Student: The target is the quinol monooxygenase YgiN from Bacteroidota: MAQQTIVRIVAQATVEPSDWDAFRAMVRETKEIVAREGHERVLTHACYCDPATFQCLIVEAYANEAALLAHLQLIQPLSEKYRVNWQINRLDLLGPYSNETLAALTGNMDEGAWAHYEIQVPTE

The starting nanobody is: QLQLVESGGGLVQAGGSLRLSCTASGSVDDMGWFRQGPGKEREFVAYILKKNGKTYYADSVKGRFTISRDNAKNTLYLQMNSLKSEDTAVYYCAATRKGYGLGFVWGKGTRVTVSS

Modelled complex:
Amino acid sequence: MAQQTIVRIVAQATVEPSDWDAFRAMVRETKEIVAREGHERVLTHACYCDPATFQCLIVEAYANEAALLAHLQLIQPLSEKYRVNWQINRLDLLGPYSNETLAALTGNMDEGAWAHYEIQVPTE
Amino acid sequence: QLQLVESGGGLVQAGGSLRLSCTASGSVDDMGWFRQGPGKEREFVAYILKKNGKTYYADSVKGRFTISRDNAKNTLYLQMNSLKSEDTAVYYCAATRKGYGLGFVWGKGTRVTVSS
Repeated sequence: MAQQTIVRIVAQATVEPSDWDAFRAMVRETKEIVAREGHERVLTHACYCDPATFQCLIVEAYANEAALLAHLQLIQPLSEKYRVNWQINRLDLLGPYSNETLAALTGNMDEGAWAHYEIQVPTE
Repeated sequence: QLQLVESGGGLVQAGGSLRLSCTASGSVDDMGWFRQGPGKEREFVAYILKKNGKTYYADSVKGRFTISRDNAKNTLYLQMNSLKSEDTAVYYCAATRKGYGLGFVWGKGTRVTVSS
């Protein structure tokens, strides 16, 4: 079923204070990439920021794992361009991720800093 | 800048073997292989964690492919046995680094063609 392929990310991050302006520019350019990927593949992509604390909350949803991986490939040049130092502090992965994708996304995370919630509570 | 350089691709008959290599120009954490076949999206092949060496494989390659890394040479390997035409793809090395958010550094890829 189409809903059973959707994968979602909720991430909390801290941006190195001296990189704050570069981070915002990188996020703005990421929105241009997301627009070209299209709503069919990138269902949600939002970054909420607090400039007083350099904290961000990032919410993403993709049609499936392939769409997520394609997005990660497309944004690689932005990482090289902006070279922002930022750290994911908490990563919540929602939906039917494969074990290998979980490993790739969480391998750098400390224990207790991530969780996987596969099952969406039914609304009927 | 961190660079990943793949090598070892080529033309091979079905049932044959190839070994891919990827050398990183600097420090990396986790590493893996992805591939992109003709007209297809990039897909996961194999992954190996820095912290404990645990490995992961796509179902389509389990039992045929083996990922390994040599930390002294800063090099990642993929041993590909019992190759099938479906394995024809450009193979990409990928790596992660702390402090760069959620994402991969990608190599430019090495082409593998499996003839029947």

Where do they meet?

Tutor: Every structure and effect here comes from a computed prediction of the interface, and none is measured. Numbering is sequential along each chain, without an antibody scheme.

The nanobody's CDR3 loop makes backbone hydrogen bonds from G99 and G101 to W86, on a target strand. Binder F34, F44, Y47, Y56, L102, F104 and W106 rest against the target helices carrying L69 to Q76 and E100 to L105. Binder D29 and D30 meet the target loop at G107 and N108, and binder E41 forms a salt bridge with target R41. This nanobody is the first parent sequence.

Student: Would D29Y tighten or loosen the grip on the target?

Tutor: Loosen it greatly, by the prediction. D29, in CDR1, lies against target N108. The mutant cannot be placed reliably on the target, so its contacts are unknown. A bulky ring may suit this loop less than a short acidic side chain does.

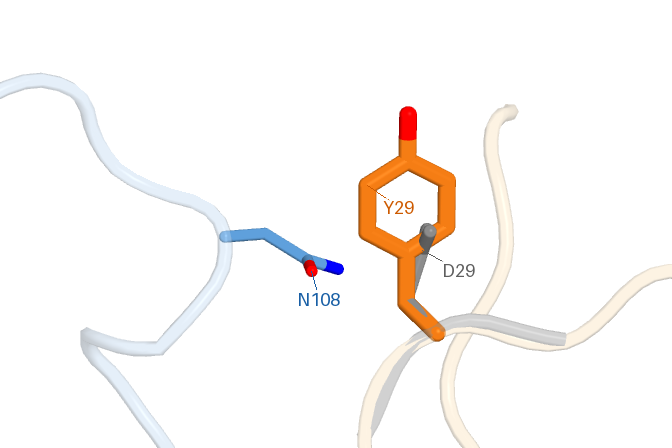
D29Y overlaid on the parent's pose near target N108, with the old side chain gray, the new one orange and the target blue. Dashes in these pictures mark polar contacts in a single prediction; the text follows the consensus of the predictions, so the two can differ.

Student: Compare Y47R with the parent sequence: which binds more tightly?

Tutor: The parent is predicted to. Y47 covers A103 and A104 on a target helix, whereas the mutant has no dependable pose. Alanines offer a small nonpolar surface, probably a poor partner for a charged arginine.

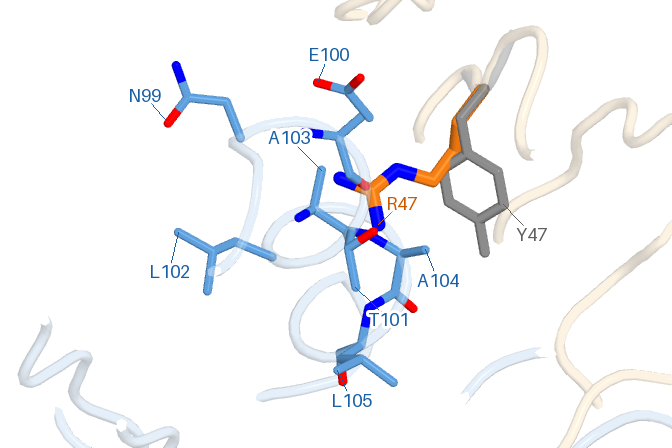
Y47R overlaid on the parent's pose, beside target residues N99 to L105.

Student: Consider Y56R. Does it raise, lower or preserve binding?

Tutor: It lowers predicted binding. Y56, just beyond CDR2, rests on target E100 and A103. Arginine might seem a natural partner for the glutamate, but no trustworthy arrangement emerges. I infer that the ring's packing is worth more here than a possible charge pair.

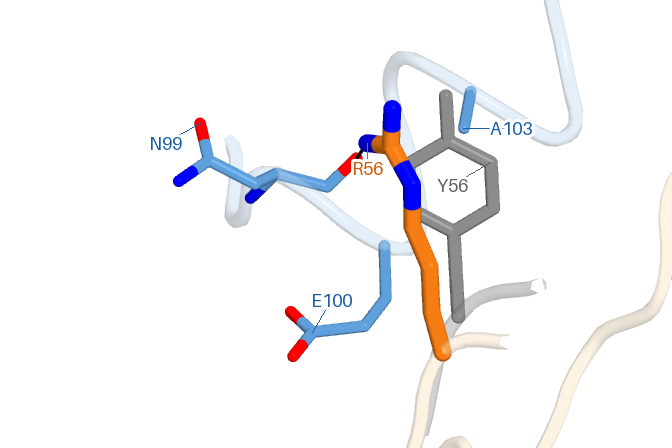
Y56R with target N99, E100 and A103.

Student: Is the G101L mutant predicted to bind more strongly?

Tutor: No, it is expected to bind more weakly. G101 bonds backbone to backbone with target W86, and with leucine the binding geometry becomes uncertain. Glycine's small size and flexibility probably let CDR3 approach the strand closely.

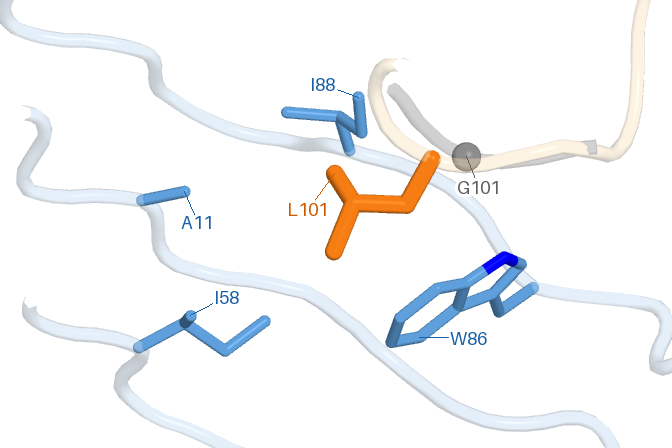
G101L among target A11, I58, W86 and I88.

Student: How does L49V compare with the parent sequence in affinity?

Tutor: Its computed affinity falls short. L49, at the start of CDR2, only grazes target A103 and G107, and the mutant's position on the target is unresolved. Valine is shorter and branches nearer the backbone, but such light contacts do not explain the loss.

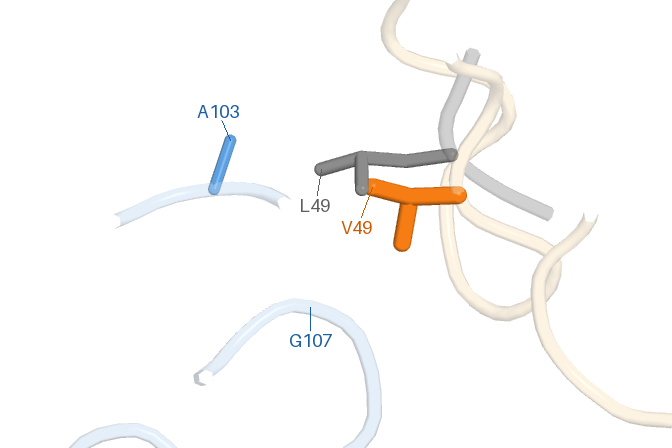
L49V near target A103 and G107.

Student: Is binding diminished in the Y100R mutant?

Tutor: No, predicted binding is enhanced. Y100, in CDR3, only brushes target V84 and W86, while arginine hydrogen-bonds to the backbone of V84. Its long side chain, tipped with hydrogen-bond donors, plausibly suits an exposed carbonyl. Elsewhere, binder E41 gains packing against target A66, and binder K98 loses its packing against target N108. This mutant becomes the parent sequence.

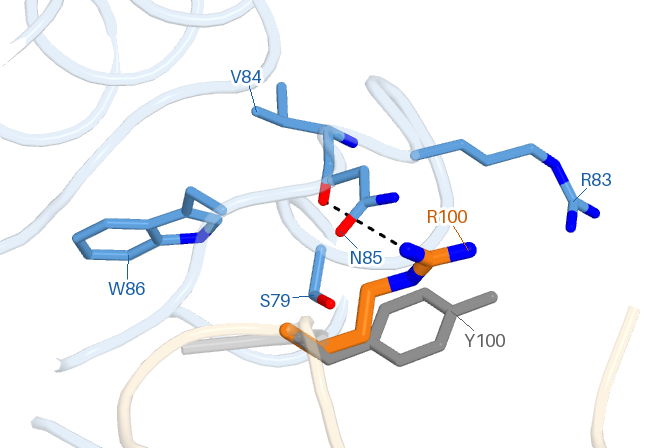
Y100R with target S79 and R83 to W86.

Student: Would R100F tighten or loosen the grip?

Tutor: Loosen it, in the model. The bond to the backbone of target V84 disappears, and phenylalanine skims V84 and W86 much as tyrosine does. That suggests this spot rewards a polar interaction more than an aromatic surface.

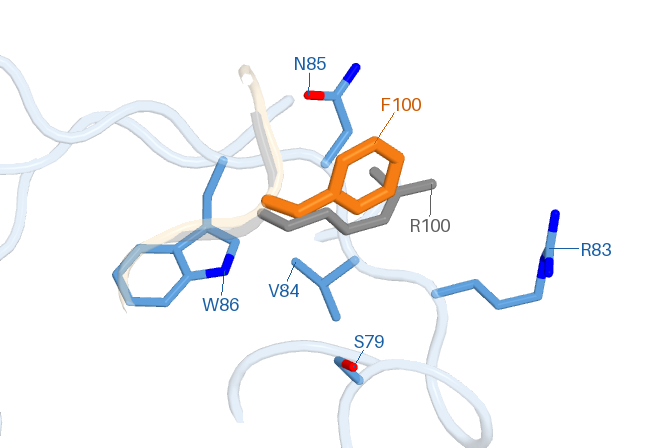
R100F with target S79 and R83 to W86.

Student: Compare D29Y, now alongside R100, with the parent sequence: which binds more tightly?

Tutor: The parent does, as modelled. Tyrosine lies against target N108 just as aspartate does, and binder R100 even gains a hydrogen bond to target N85. These contacts leave the decline unexplained, but aspartate is preferred in both backgrounds.

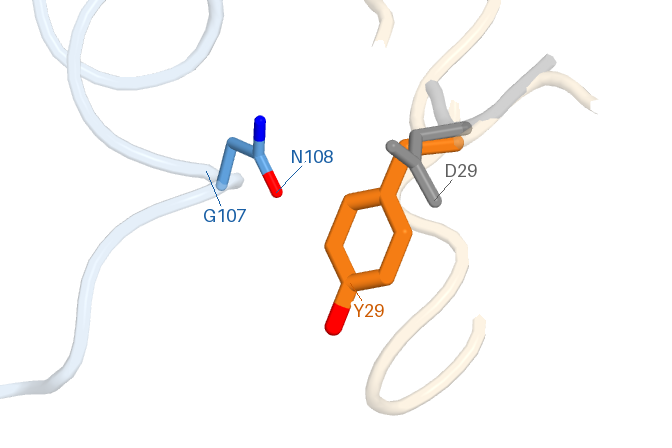
D29Y beside target G107 and N108.

Student: Consider F104Q. Does it raise, lower or preserve binding?

Tutor: It lowers predicted binding sharply. Binder F104 sits against target L72 and A104, bridging the helices, and the mutant finds no reliable placement. A polar amide is probably a poor substitute for a large ring on this hydrophobic patch.

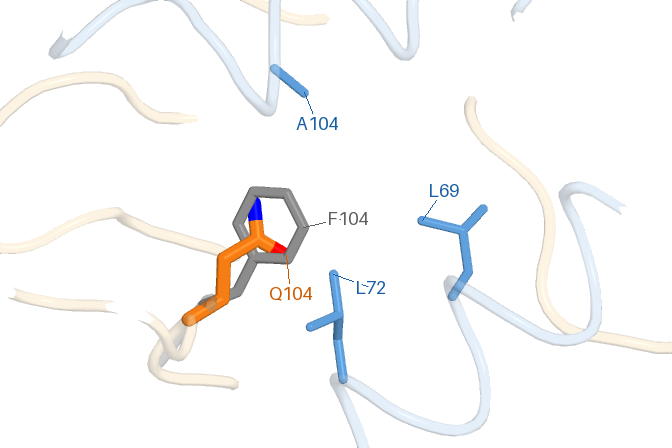
F104Q overlaid on the parent's pose, with target L69, L72 and A104.

Student: Is the R97T mutant predicted to bind more strongly?

Tutor: Yes, it is. R97, in CDR3, makes a hydrogen bond to target S79 and a salt bridge with target E80. Threonine gives these up and has only a glancing contact with target N108, while binder Y56 regains packing against target E100, a contact that varies between models. Perhaps the smaller residue lets the loop settle better, though the contacts do not establish that. A salt bridge alone does not make a residue the best choice. R97T joins Y100R in the parent sequence.

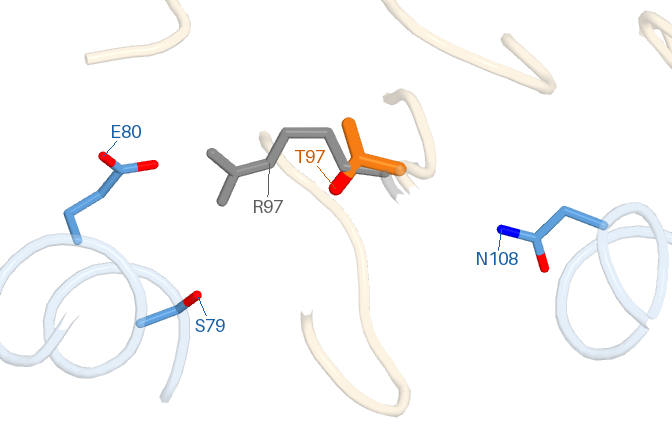
R97T with target S79, E80 and N108.

Student: How does G99L compare with the parent sequence in affinity?

Tutor: It is predicted to fall far short. G99 shares a backbone hydrogen bond with target W86, and the leucine mutant has no well-defined pose. As at binder position 101, a bulky side chain probably crowds the strand or distorts the loop.

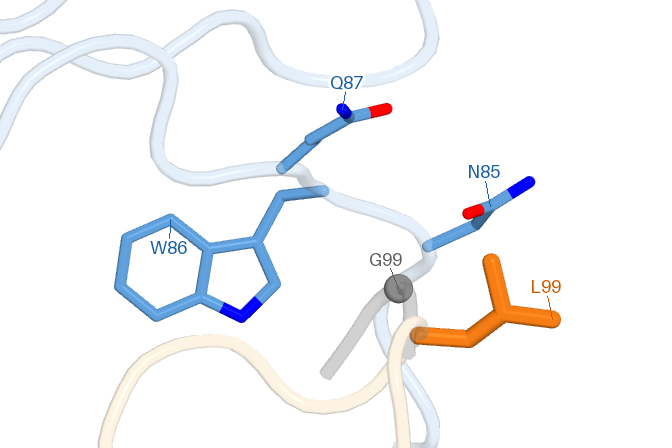
G99L beside target N85, W86 and Q87.

Student: Is binding diminished by the Y47F replacement?

Tutor: No, it is enhanced in the prediction. Both rings rest on target A104, so the contacts show no clear cause. Removing the hydroxyl may spare a polar group an awkward place beside a nonpolar surface, which would also fit the result for arginine. The parent sequence now carries Y47F/R97T/Y100R.

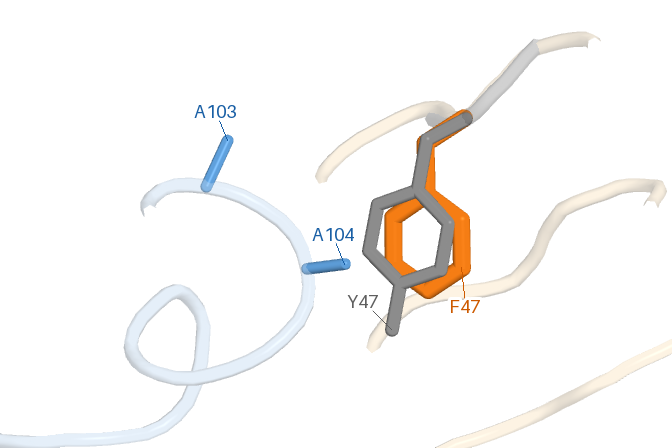
Y47F beside target A103 and A104.

Student: Would K98S tighten or loosen the grip?

Tutor: It is expected to loosen it greatly. Both lysine and serine make only faint contact with target N108, but neighbouring binder T97 loses the backbone hydrogen bond it makes to N108 in the current parent. Lysine may therefore help indirectly, by maintaining the shape of CDR3.

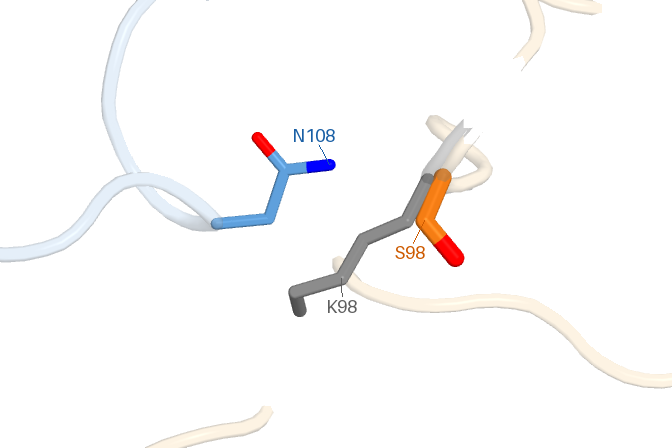
K98S near target N108.

Student: Compare K51Q with the parent sequence: which binds more tightly?

Tutor: The parent, by a wide predicted margin. K51, in CDR2, lightly touches target G107 and M109, and glutamine keeps no consistent contact. So small a change hardly explains so large a loss. The positive charge might support the nanobody's own loops, but that is conjecture.

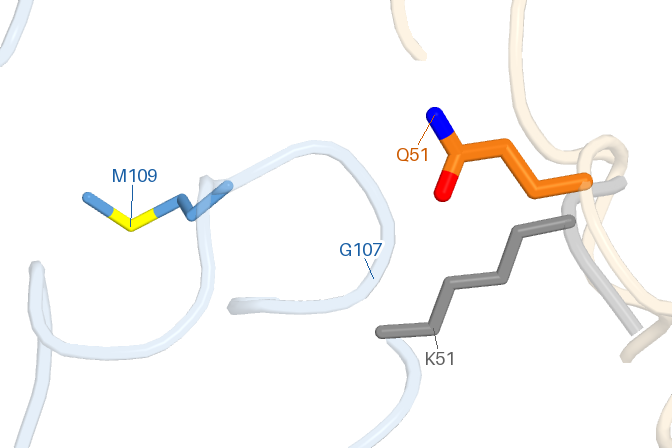
K51Q near target G107 and M109.

Student: Consider F47L. Does it raise, lower or preserve binding?

Tutor: It lowers computed binding. Phenylalanine lies against target A104, and leucine reaches both A103 and A104, so touching more residues is no guarantee of improvement. Taken with tyrosine and arginine, this suggests that a flat, nonpolar ring fits best.

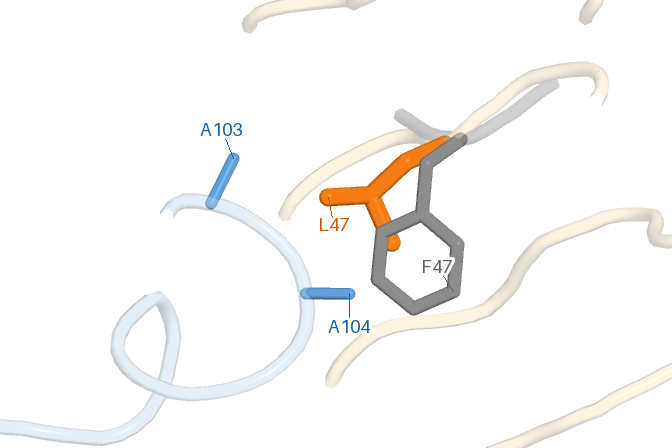
F47L beside target A103 and A104.

Student: Is the R100N mutant predicted to bind more strongly?

Tutor: No, it is predicted to bind far more weakly. In the current parent, R100 bonds backbone to backbone with target W86, whereas asparagine scarcely reaches that residue. Asparagine has the same backbone groups, so arginine's side chain presumably helps position them. Polarity alone seems insufficient.

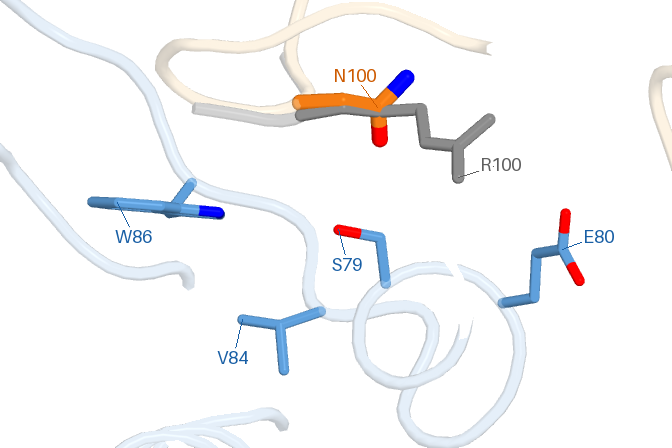
R100N with target S79, E80, V84 and W86.

Student: Which design ranks highest overall?

Tutor: The Y47F/R97T/Y100R mutant, which is predicted to bind far better than the starting nanobody: QLQLVESGGGLVQAGGSLRLSCTASGSVDDMGWFRQGPGKEREFVAFILKKNGKTYYADSVKGRFTISRDNAKNTLYLQMNSLKSEDTAVYYCAATTKGRGLGFVWGKGTRVTVSS

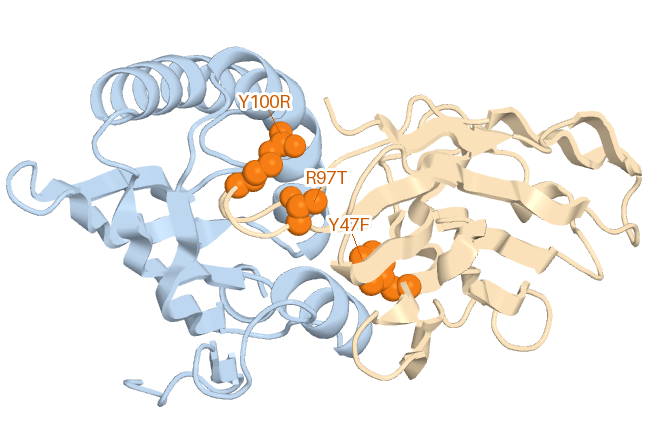
The whole final complex, with the target pale blue, the binder pale orange and the side chains of Y47F/R97T/Y100R as orange spheres.

Student: What does this target want from a binder?

Tutor: The predictions favor a CDR3 whose backbone pairs with target W86 through G99, R100 and G101. Glycine does better than leucine on either side, and arginine does better between them than tyrosine, phenylalanine or asparagine. At binder position 97 they prefer threonine, whose backbone bonds to target N108, over a salt-bridging arginine.

Against the helices they favor hydrophobic packing, especially by rings: binder F47 on target A104, binder F104 on target L72, A104 and L105, and binder Y56 on target E100 and A103. Binder F34, F44, L102 and W106 add packing, and binder E41 keeps its salt bridge to target R41, though no mutant tests these positions.

Near the target loop from G107 to M109, they favor keeping binder D29, which hydrogen-bonds to target N108, along with L49, K51 and K98, whose light contacts understate their apparent importance. They weigh against putting bulk on the CDR3 glycines, trading the helix-facing rings for charged, polar or aliphatic side chains, and assuming that a residue at the rim is free to change.